# Reading the interface of a minibinder for an NmrA-like protein

The starting design is a 64-residue minibinder directed at a bacterial NmrA-like domain-containing protein. Every structure here is computed, and every effect on binding comes from a model's assessment of the interface, not from measurement.

Target sequence: MSQVDSTGVERNSGIGHWATKWEVEQYIRKLSLPATMIRPAAFMENYYSEQTEIGILQGKFTDAVRADKPYQTIAVDDIGAFVALAFDRPKEFIGQALEIAGSELTNPQAAEVFSRVLGKPVEFEELPMPVVQSVLGEEYYQMYRWFNEEGFKADIAELRRRYPEVHQHTLEEWLRSEGWHKRVRRVQAPTG

Starting binder: MSKAMNIQFLLLQLADTDDEEEKKSLRKEIDEEVKEARKDDDDDDDVSLYLPVAYSYGPGRRKR

Modelled complex:
């Protein structure tokens, strides 16, 4: 009795990238290297993704994290500051895994921050999860599902208390340090 | 350059590749560097190999 097989193609794009970083952490542990694992929340720099930035500058902040969910972010420079601190304090940090974040806002709260920095209204518009799946694909769908169900849970107050040397940017501070308050003004304010 | 900084550079390269042959080569090189670093009689071996490592396990790889 013969059997007709259907072949599946192994897919590792999304899983491969996440699995690669987890594999490296496990490899460090297998080697028994003295290490500190610094686990940042989402990068504030992700707001520079072309569709997101363009939308915000036009007054619309679109994202698939639901309006009632706290969402943690961190500036990349602040990640570097935590890494530098860990280098300076091996006895405190060896063997630790540290979740880090500098901001925790809901998306409507982030839209209020964008509005304040840009000097014009920015409204949050929730992107439906079926649209995420059909337009952005399964990897992004699983990612946003995780944000909505679990999310990053760094203890920002504890980080500020224990590591006051690291100036963790708020979202507003980061946006202003990046010049977002000048972007529309520079384009729309000709000098005579 | 410290042995820890060499090892960290290789680990960062390992984390950024999905090429299985490159992974094999990097792991072999890391194994050799760790083995060489541990041959020293320095009393602070653990501290001399110390690795602060920052990886994101979530989405948001920078695009470039």
């Amino acid at each position: 009795m013969s059997q007709v097989d259907s072949t599946g193609v192994e897919r590792n794009s999304g899983i491969g990238h996440w699995a690669t970083k987890w594999e490296v952490e496990q490899y460090i542990r297998k080697l028994s290297l003295p290490a500190t694992m610094i686990r940042p929340a989402a990068f504030m720099e992700n707001y520079y993704s072309e569709q997101t930035e363009i939308g915000i500058l036009q007054g619309k902040f679109t994202d698939a994290v639901r309006a009632d969910k706290p969402y943690q972010t961190i500036a990349v420079d602040d990640i570097g500051a935590f890494v530098a601190l860990a280098f300076d304090r091996p006895k405190e940090f060896i063997g630790q895994a540290l979740e880090i974040a500098g901001s925790e806002l809901t998306n409507p709260q982030a839209a209020e921050v964008f509005s304040r920095v840009l000097g014009k209204p920015v409204e949050f518009e929730e992107l439906p999860m079926p649209v995420v799946q059909s337009v952005l694909g399964e990897e992004y769908y699983q990612m946003y599902r995780w944000f909505n169900e679990e999310g990053f849970k760094a203890d920002i107050a504890e980080l500020r208390r224990r590591y006051p040397e690291v100036h963790q940017h708020t979202l507003e501070e980061w946006l202003r340090s990046e010049g977002w308050h000048k972007r529309v003004r520079r384009v729309q304010a000709p000098t005579g | 350059m410290s042995k820890a900084m060499n090892i960290q550079f290789l680990l960062l390269q390992l984390a950024d590749t999905d090429d299985e042959e490159e992974k094999k080569s990097l792991r072999k090189e890391i194994d050799e560097e760790v083995k060489e670093a541990r041959k020293d009689d320095d009393d602070d071996d653990d501290v001399s190999l110390y690795l602060p490592v920052a990886y994101s396990y979530g989405p948001g790889r920078r695009k470039r």

The binder's two helices rest on the target helix bearing V24, Y27 and I28. A loop containing binder Y50 leads into a strand, residues 51 to 55, whose backbone pairs with the target's from P34 to I38. The binder's tail continues past target W18. Each trial alters the parent sequence, meaning the best design so far, and is judged against it.

## The strand and the tail

True or false: the L51F variant is predicted to outperform the parent sequence. False, the two tie. Binder L51, at the start of the strand, lies against target L33 and A35 and forms backbone hydrogen bonds with P34 and T36. Phenylalanine only grazes this stretch, while binder Y50 picks up target P34. The larger side chain brings no net benefit and is not kept.

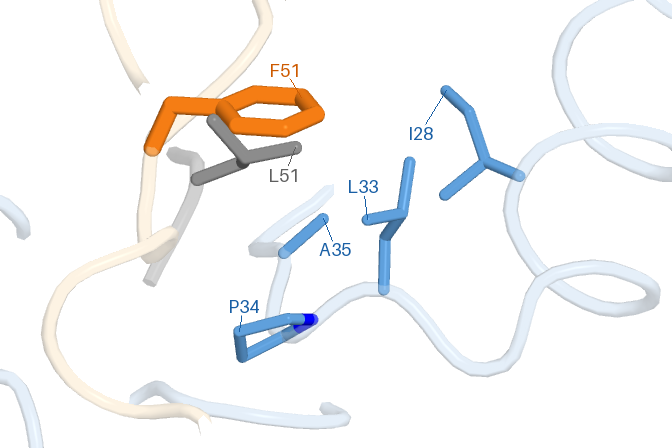
L51F beside target I28, L33, P34 and A35, with the old side chain gray, the new one orange and target residues blue. These views use one predicted model apiece and draw its polar contacts as dashes; the text follows the consensus of the predictions, so the two can differ.

Does V53W raise, lower or preserve predicted binding? It preserves it. Binder V53, in mid-strand, touches target I28 and pairs its backbone with T36 and I38. Tryptophan retains all this and also reaches target V24 and M37. The site apparently has room for a large hydrophobic group without rewarding it, and valine stays.

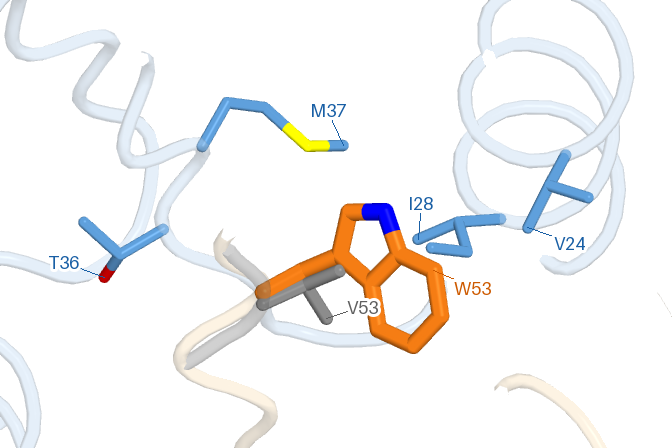
V53W with target V24, I28, T36 and M37.

Is the P59L variant expected to bind more tightly or more loosely than the parent sequence? Neither; it binds about as well. In the binder's tail, proline meets target M143 and F147, whereas leucine meets F43. One hydrophobic contact seems to stand in for another, and the change is dropped.

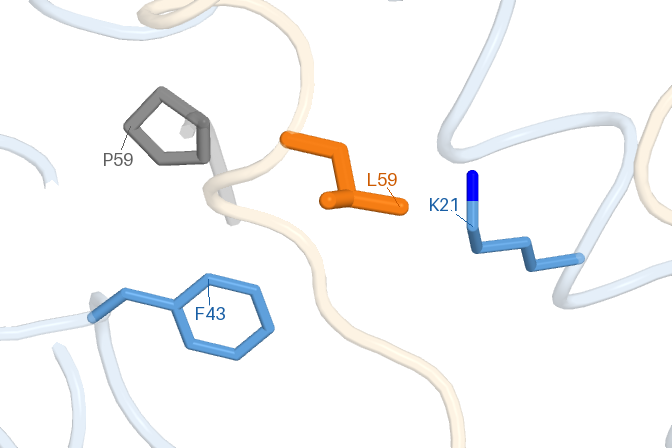
P59L with target K21 and F43, the old binder overlaid on the new pose.

How does Y55W fare against the parent sequence in the prediction? It fares better. At the end of the binder strand, tyrosine lies against target K21 and pairs its backbone with I38. Tryptophan keeps both, extends to target V24 and E25, and hydrogen-bonds to E25. Binder S56 also gains a backbone hydrogen bond to target K21. The indole probably suits this spot because it offers both a broad nonpolar face and an NH donor. Y55W is carried forward.

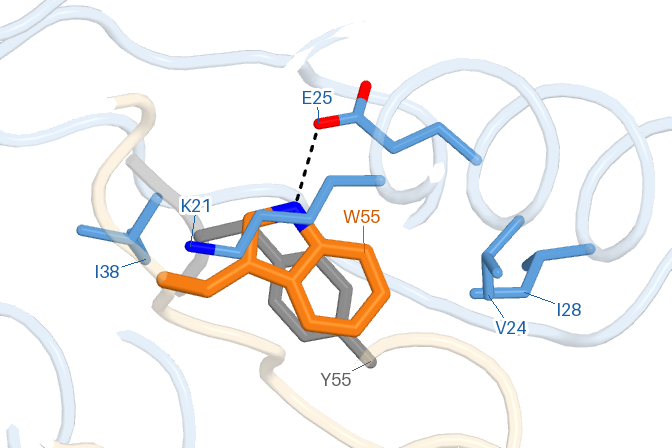
Y55W with target K21, V24, E25, I28 and I38.

Is the variant combining L51V, Y57L and G60F predicted to bind less well than the parent sequence? No, it binds better. The pose shifts. Binder V51 keeps the backbone pairing and touches target L33 and A35, while binder V53 and W55 gain contact with target I28. In the tail, Y57 has broad contacts, including hydrogen bonds to target W18 and E25, but leucine holds only K21. Neither glycine nor phenylalanine at 60 has a steady partner. Closer strand packing may outweigh the tail's losses, though no single change can be credited. All three enter the parent sequence.

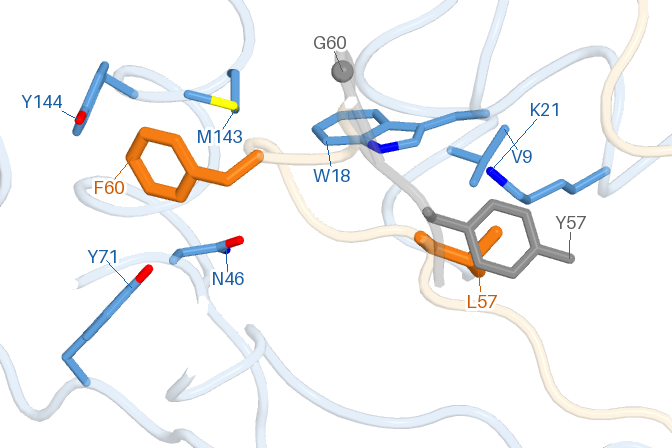
Y57L and G60F with target V9, W18, K21, N46, Y71, M143 and Y144.

## The helices and the strand beside them

True or false: the model favors D31E over the parent sequence. False, they come out about even. Aspartate in the binder's second helix hydrogen-bonds to target Y27. The longer glutamate keeps that bond and adds some packing against the same residue. Either acid seems able to serve the tyrosine, and D31 remains.

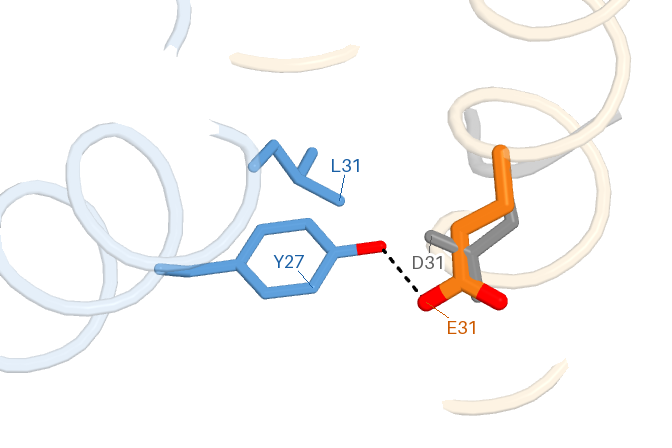
D31E with target Y27 and L31.

What does R38A do to predicted binding? It lowers it sharply. Binder R38, in the second helix, hydrogen-bonds to the backbone of target L31 and S32, where a target helix ends. Such exposed carbonyls are natural partners for arginine, and alanine has no lasting contact. Binder D46 and Y50 also lose target P34, and V51 loses L33, suggesting that the arginine steadies the neighboring interface. R38 stays.

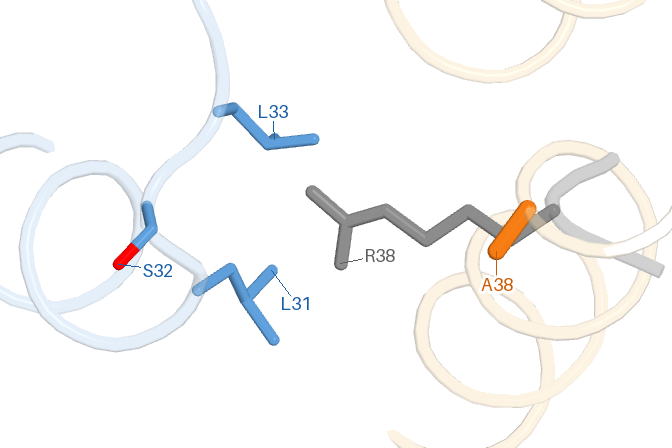
R38A with target L31, S32 and L33.

Should V53Q bind more tightly or more loosely than the parent sequence, according to the model? Far more loosely. Binder V53 now nestles against target I28 and M37 within the paired strand. With glutamine, the model cannot place the binder reliably, so there are no new contacts to read. Since tryptophan is tolerated here in an earlier parent sequence, the likely trouble is a polar amide in a hydrophobic site, more than size. Valine is retained.

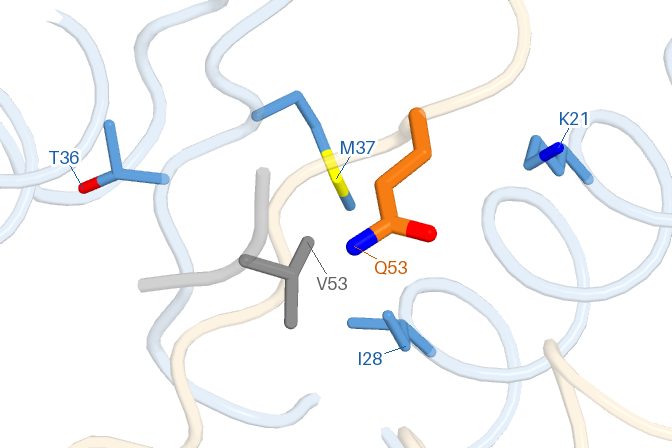
V53Q overlaid on the earlier design's pose, with target K21, I28, T36 and M37.

How do R38N, L49F and A54G together fare in the prediction? Far worse than the parent sequence. They replace the binder arginine bonded to target L31 and S32, the loop leucine on target L33 and P34, and the strand alanine on target I38. No dependable pose emerges. Asparagine's short reach would fit the R38A result, and glycine can loosen a strand, but the blame cannot be divided. None is kept.

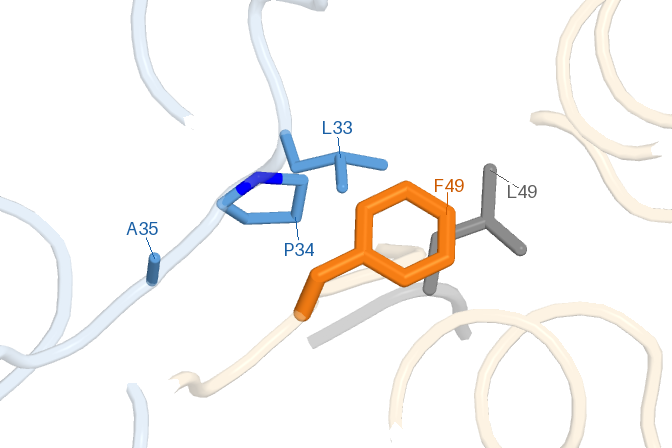
L49F overlaid on the earlier design's pose, with target L33, P34 and A35.

Is L14K expected to bind less well than the parent sequence? Yes, much less well. Binder L14, in the first helix, rests on target V24 and Y27. Lysine leaves the binder's placement uncertain, plausibly because a charge is costly to bury against this nonpolar patch. Leucine stays.

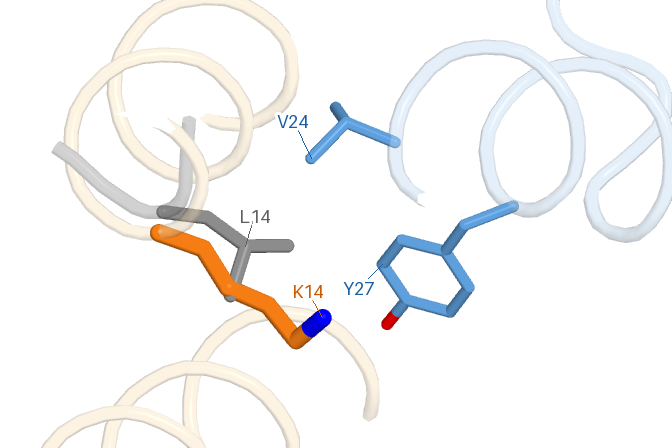
L14K overlaid on the earlier design's pose, with target V24 and Y27.

## The loops flanking the strand

True or false: Y50T, P59V and R61W together improve predicted binding. False, the variant falls far behind. Binder Y50 spans target P34, A35, T36, A86, P90 and I94, hydrogen-bonding to T36 and the backbone of A86. Threonine retains only P90 and I94. In the tail, valine loses the proline's contact with target W18, and position 61 has no steady partner before or after. The pose shifts, with new contacts elsewhere but less strand packing on target A35 and M37. Losing the tyrosine's reach is a likely cause, although it is not isolated. All three are discarded.

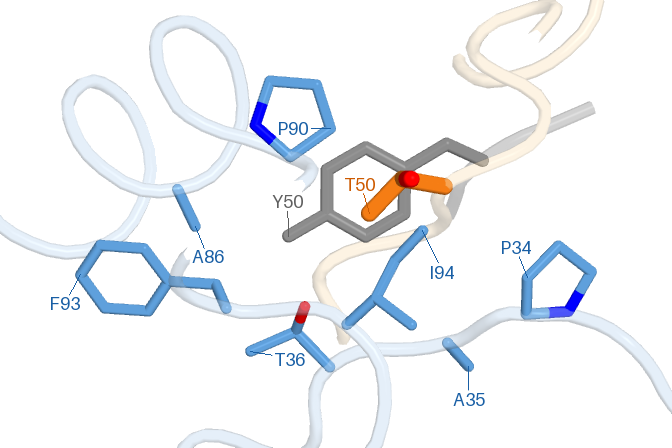
Y50T with target P34, A35, T36, A86, P90, F93 and I94.

Does the combination of D46E, L49I and F60E raise, lower or preserve modelled binding? It lowers it greatly. In the binder loop before the strand, E46 only brushes target P34, which D46 packs against, and I49 keeps L33 but loses P34. In the tail, where F60 has no steady contact, glutamate skims a largely nonpolar patch including target F43, M143 and F147. The pose moves, binder V53 leaves target I28, and W55 loses its backbone bond to I38. A disturbed strand may explain the drop, and the parent sequence stands.

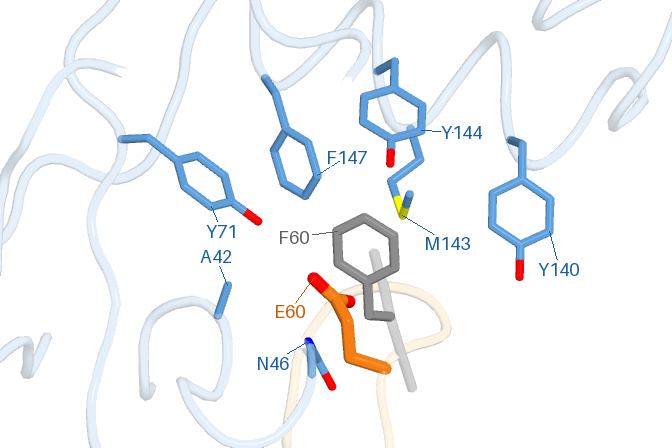
F60E with target A42, N46, Y71, Y140, M143, Y144 and F147.

## The second helix, loops and strand

Is I30L predicted to bind more tightly or more loosely than the parent sequence? More loosely. Both side chains pack against target Y27 from the binder's second helix. With leucine, however, binder L11 loses target Y27, D46 loses P34 and L49 loses L33. Isoleucine's branching near the backbone may help seat the surrounding residues, and it is retained.

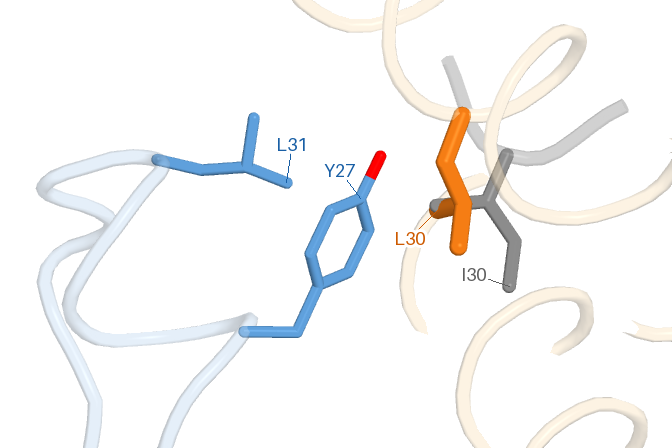
I30L with target Y27 and L31.

How does the variant with L49M, P59I and F60W compare in the model? It fares worse. Binder M49 keeps target P34 but loses L33, Y50 loses P34, and I59 gives up the proline's contact with target W18. Tryptophan at 60 finds partners that phenylalanine lacks, touching target E139 and M143 and making a backbone hydrogen bond to N46. These gains apparently fail to offset the losses, and the changes are set aside.

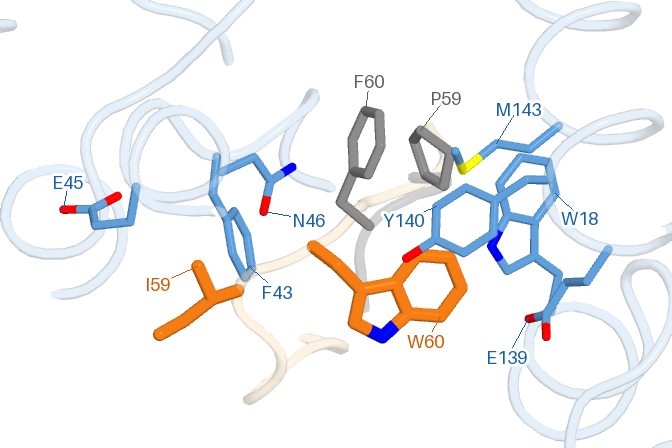
F60W and P59I with target W18, F43, E45, N46, E139, Y140 and M143.

Does P52V bind less well than the parent sequence in the prediction? No, it binds better. Proline in the binder strand touches only target F87, whereas valine reaches T36, V83, A86 and F87. Binder Y50 also gains target F87, and R61 meets the like-charged K153, while V51 loses target L33 and W55 loses I28. Valine favors strand geometry and probably fills this hydrophobic site more fully. P52V joins the parent sequence.

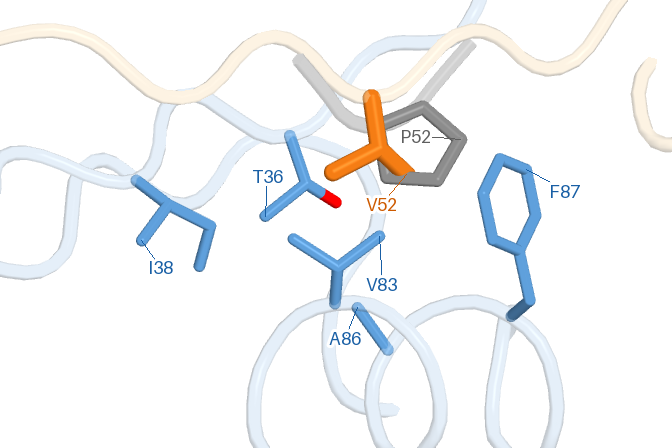
P52V with target T36, I38, V83, A86 and F87.

True or false: D46L is expected to outperform the parent sequence. False, they are about level. This binder loop position trades target P34 for I94. Binder S56 gains a hydrogen bond to the backbone of target P40. Binder F60 loses target W22, and R61 loses both its bond to target G151 and its potentially repulsive approach to K153. These exchanges seem to cancel, so aspartate stays.

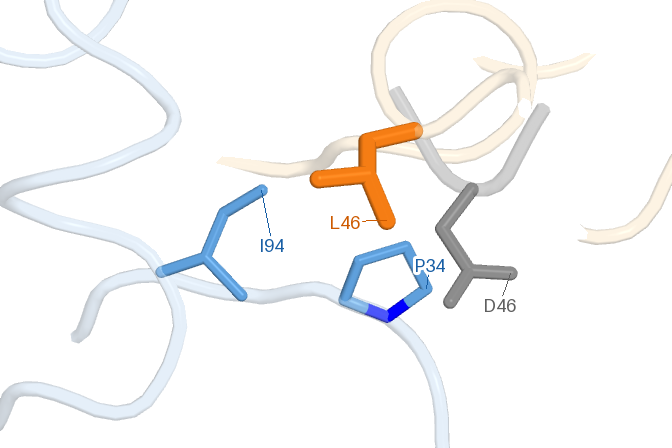
D46L with target P34 and I94.

What do I30L, D46V and V51I together do to predicted binding? They lower it. Each new binder residue keeps its predecessor's contacts: L30 with target Y27, V46 with P34, and I51 with A35 and the paired backbone. Yet binder L11 loses target Y27 and L49 loses L33, as with I30L alone. That change may therefore account for the decline, and none of the three is adopted.

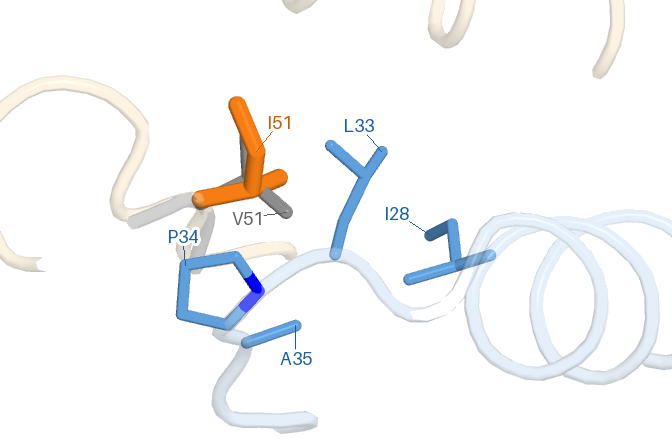
V51I with target I28, L33, P34 and A35.

## What this target wants from a binder

The best design carries L51V, P52V, Y55W, Y57L and G60F. It is predicted to bind far better than the starting design, with a confidently modelled interface.

Final binder: MSKAMNIQFLLLQLADTDDEEEKKSLRKEIDEEVKEARKDDDDDDDVSLYVVVAWSLGPFRRKR

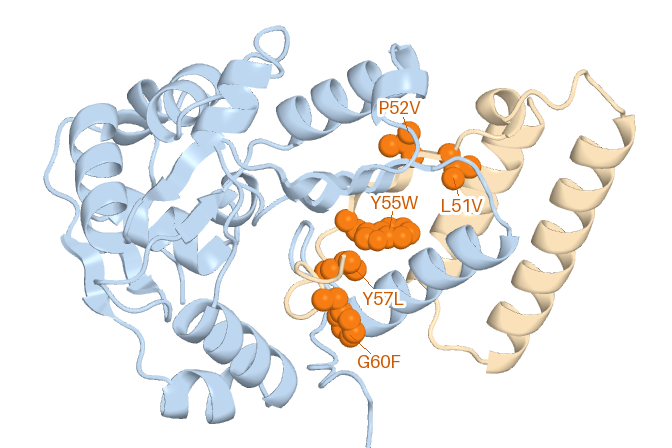
The final complex, with the target pale blue, the binder pale orange and side chains that differ from the start as orange spheres.

The predictions favor a binder strand paired with the target backbone from P34 to I38. Along it, they favor valine at 52 against target V83, A86 and F87, a hydrophobic residue at 53, and tryptophan at 55 to cover target K21 and V24 and bond to E25. Extra bulk at 51 or 53 brings no clear gain.

In the binder helices, the model prefers leucine at 14 and isoleucine at 30 against target Y27, accepts either acid at 31, and depends on arginine at 38 to reach the backbone of target L31 and S32. Binder L49 and Y50 look worth preserving, although they are only changed in combinations. The tail's contacts vary from pose to pose and offer less guidance.

The predictions argue against charge at binder position 14, a polar side chain at 53, shortening R38, and accepting new tail contacts at the expense of the strand and the loop leading into it.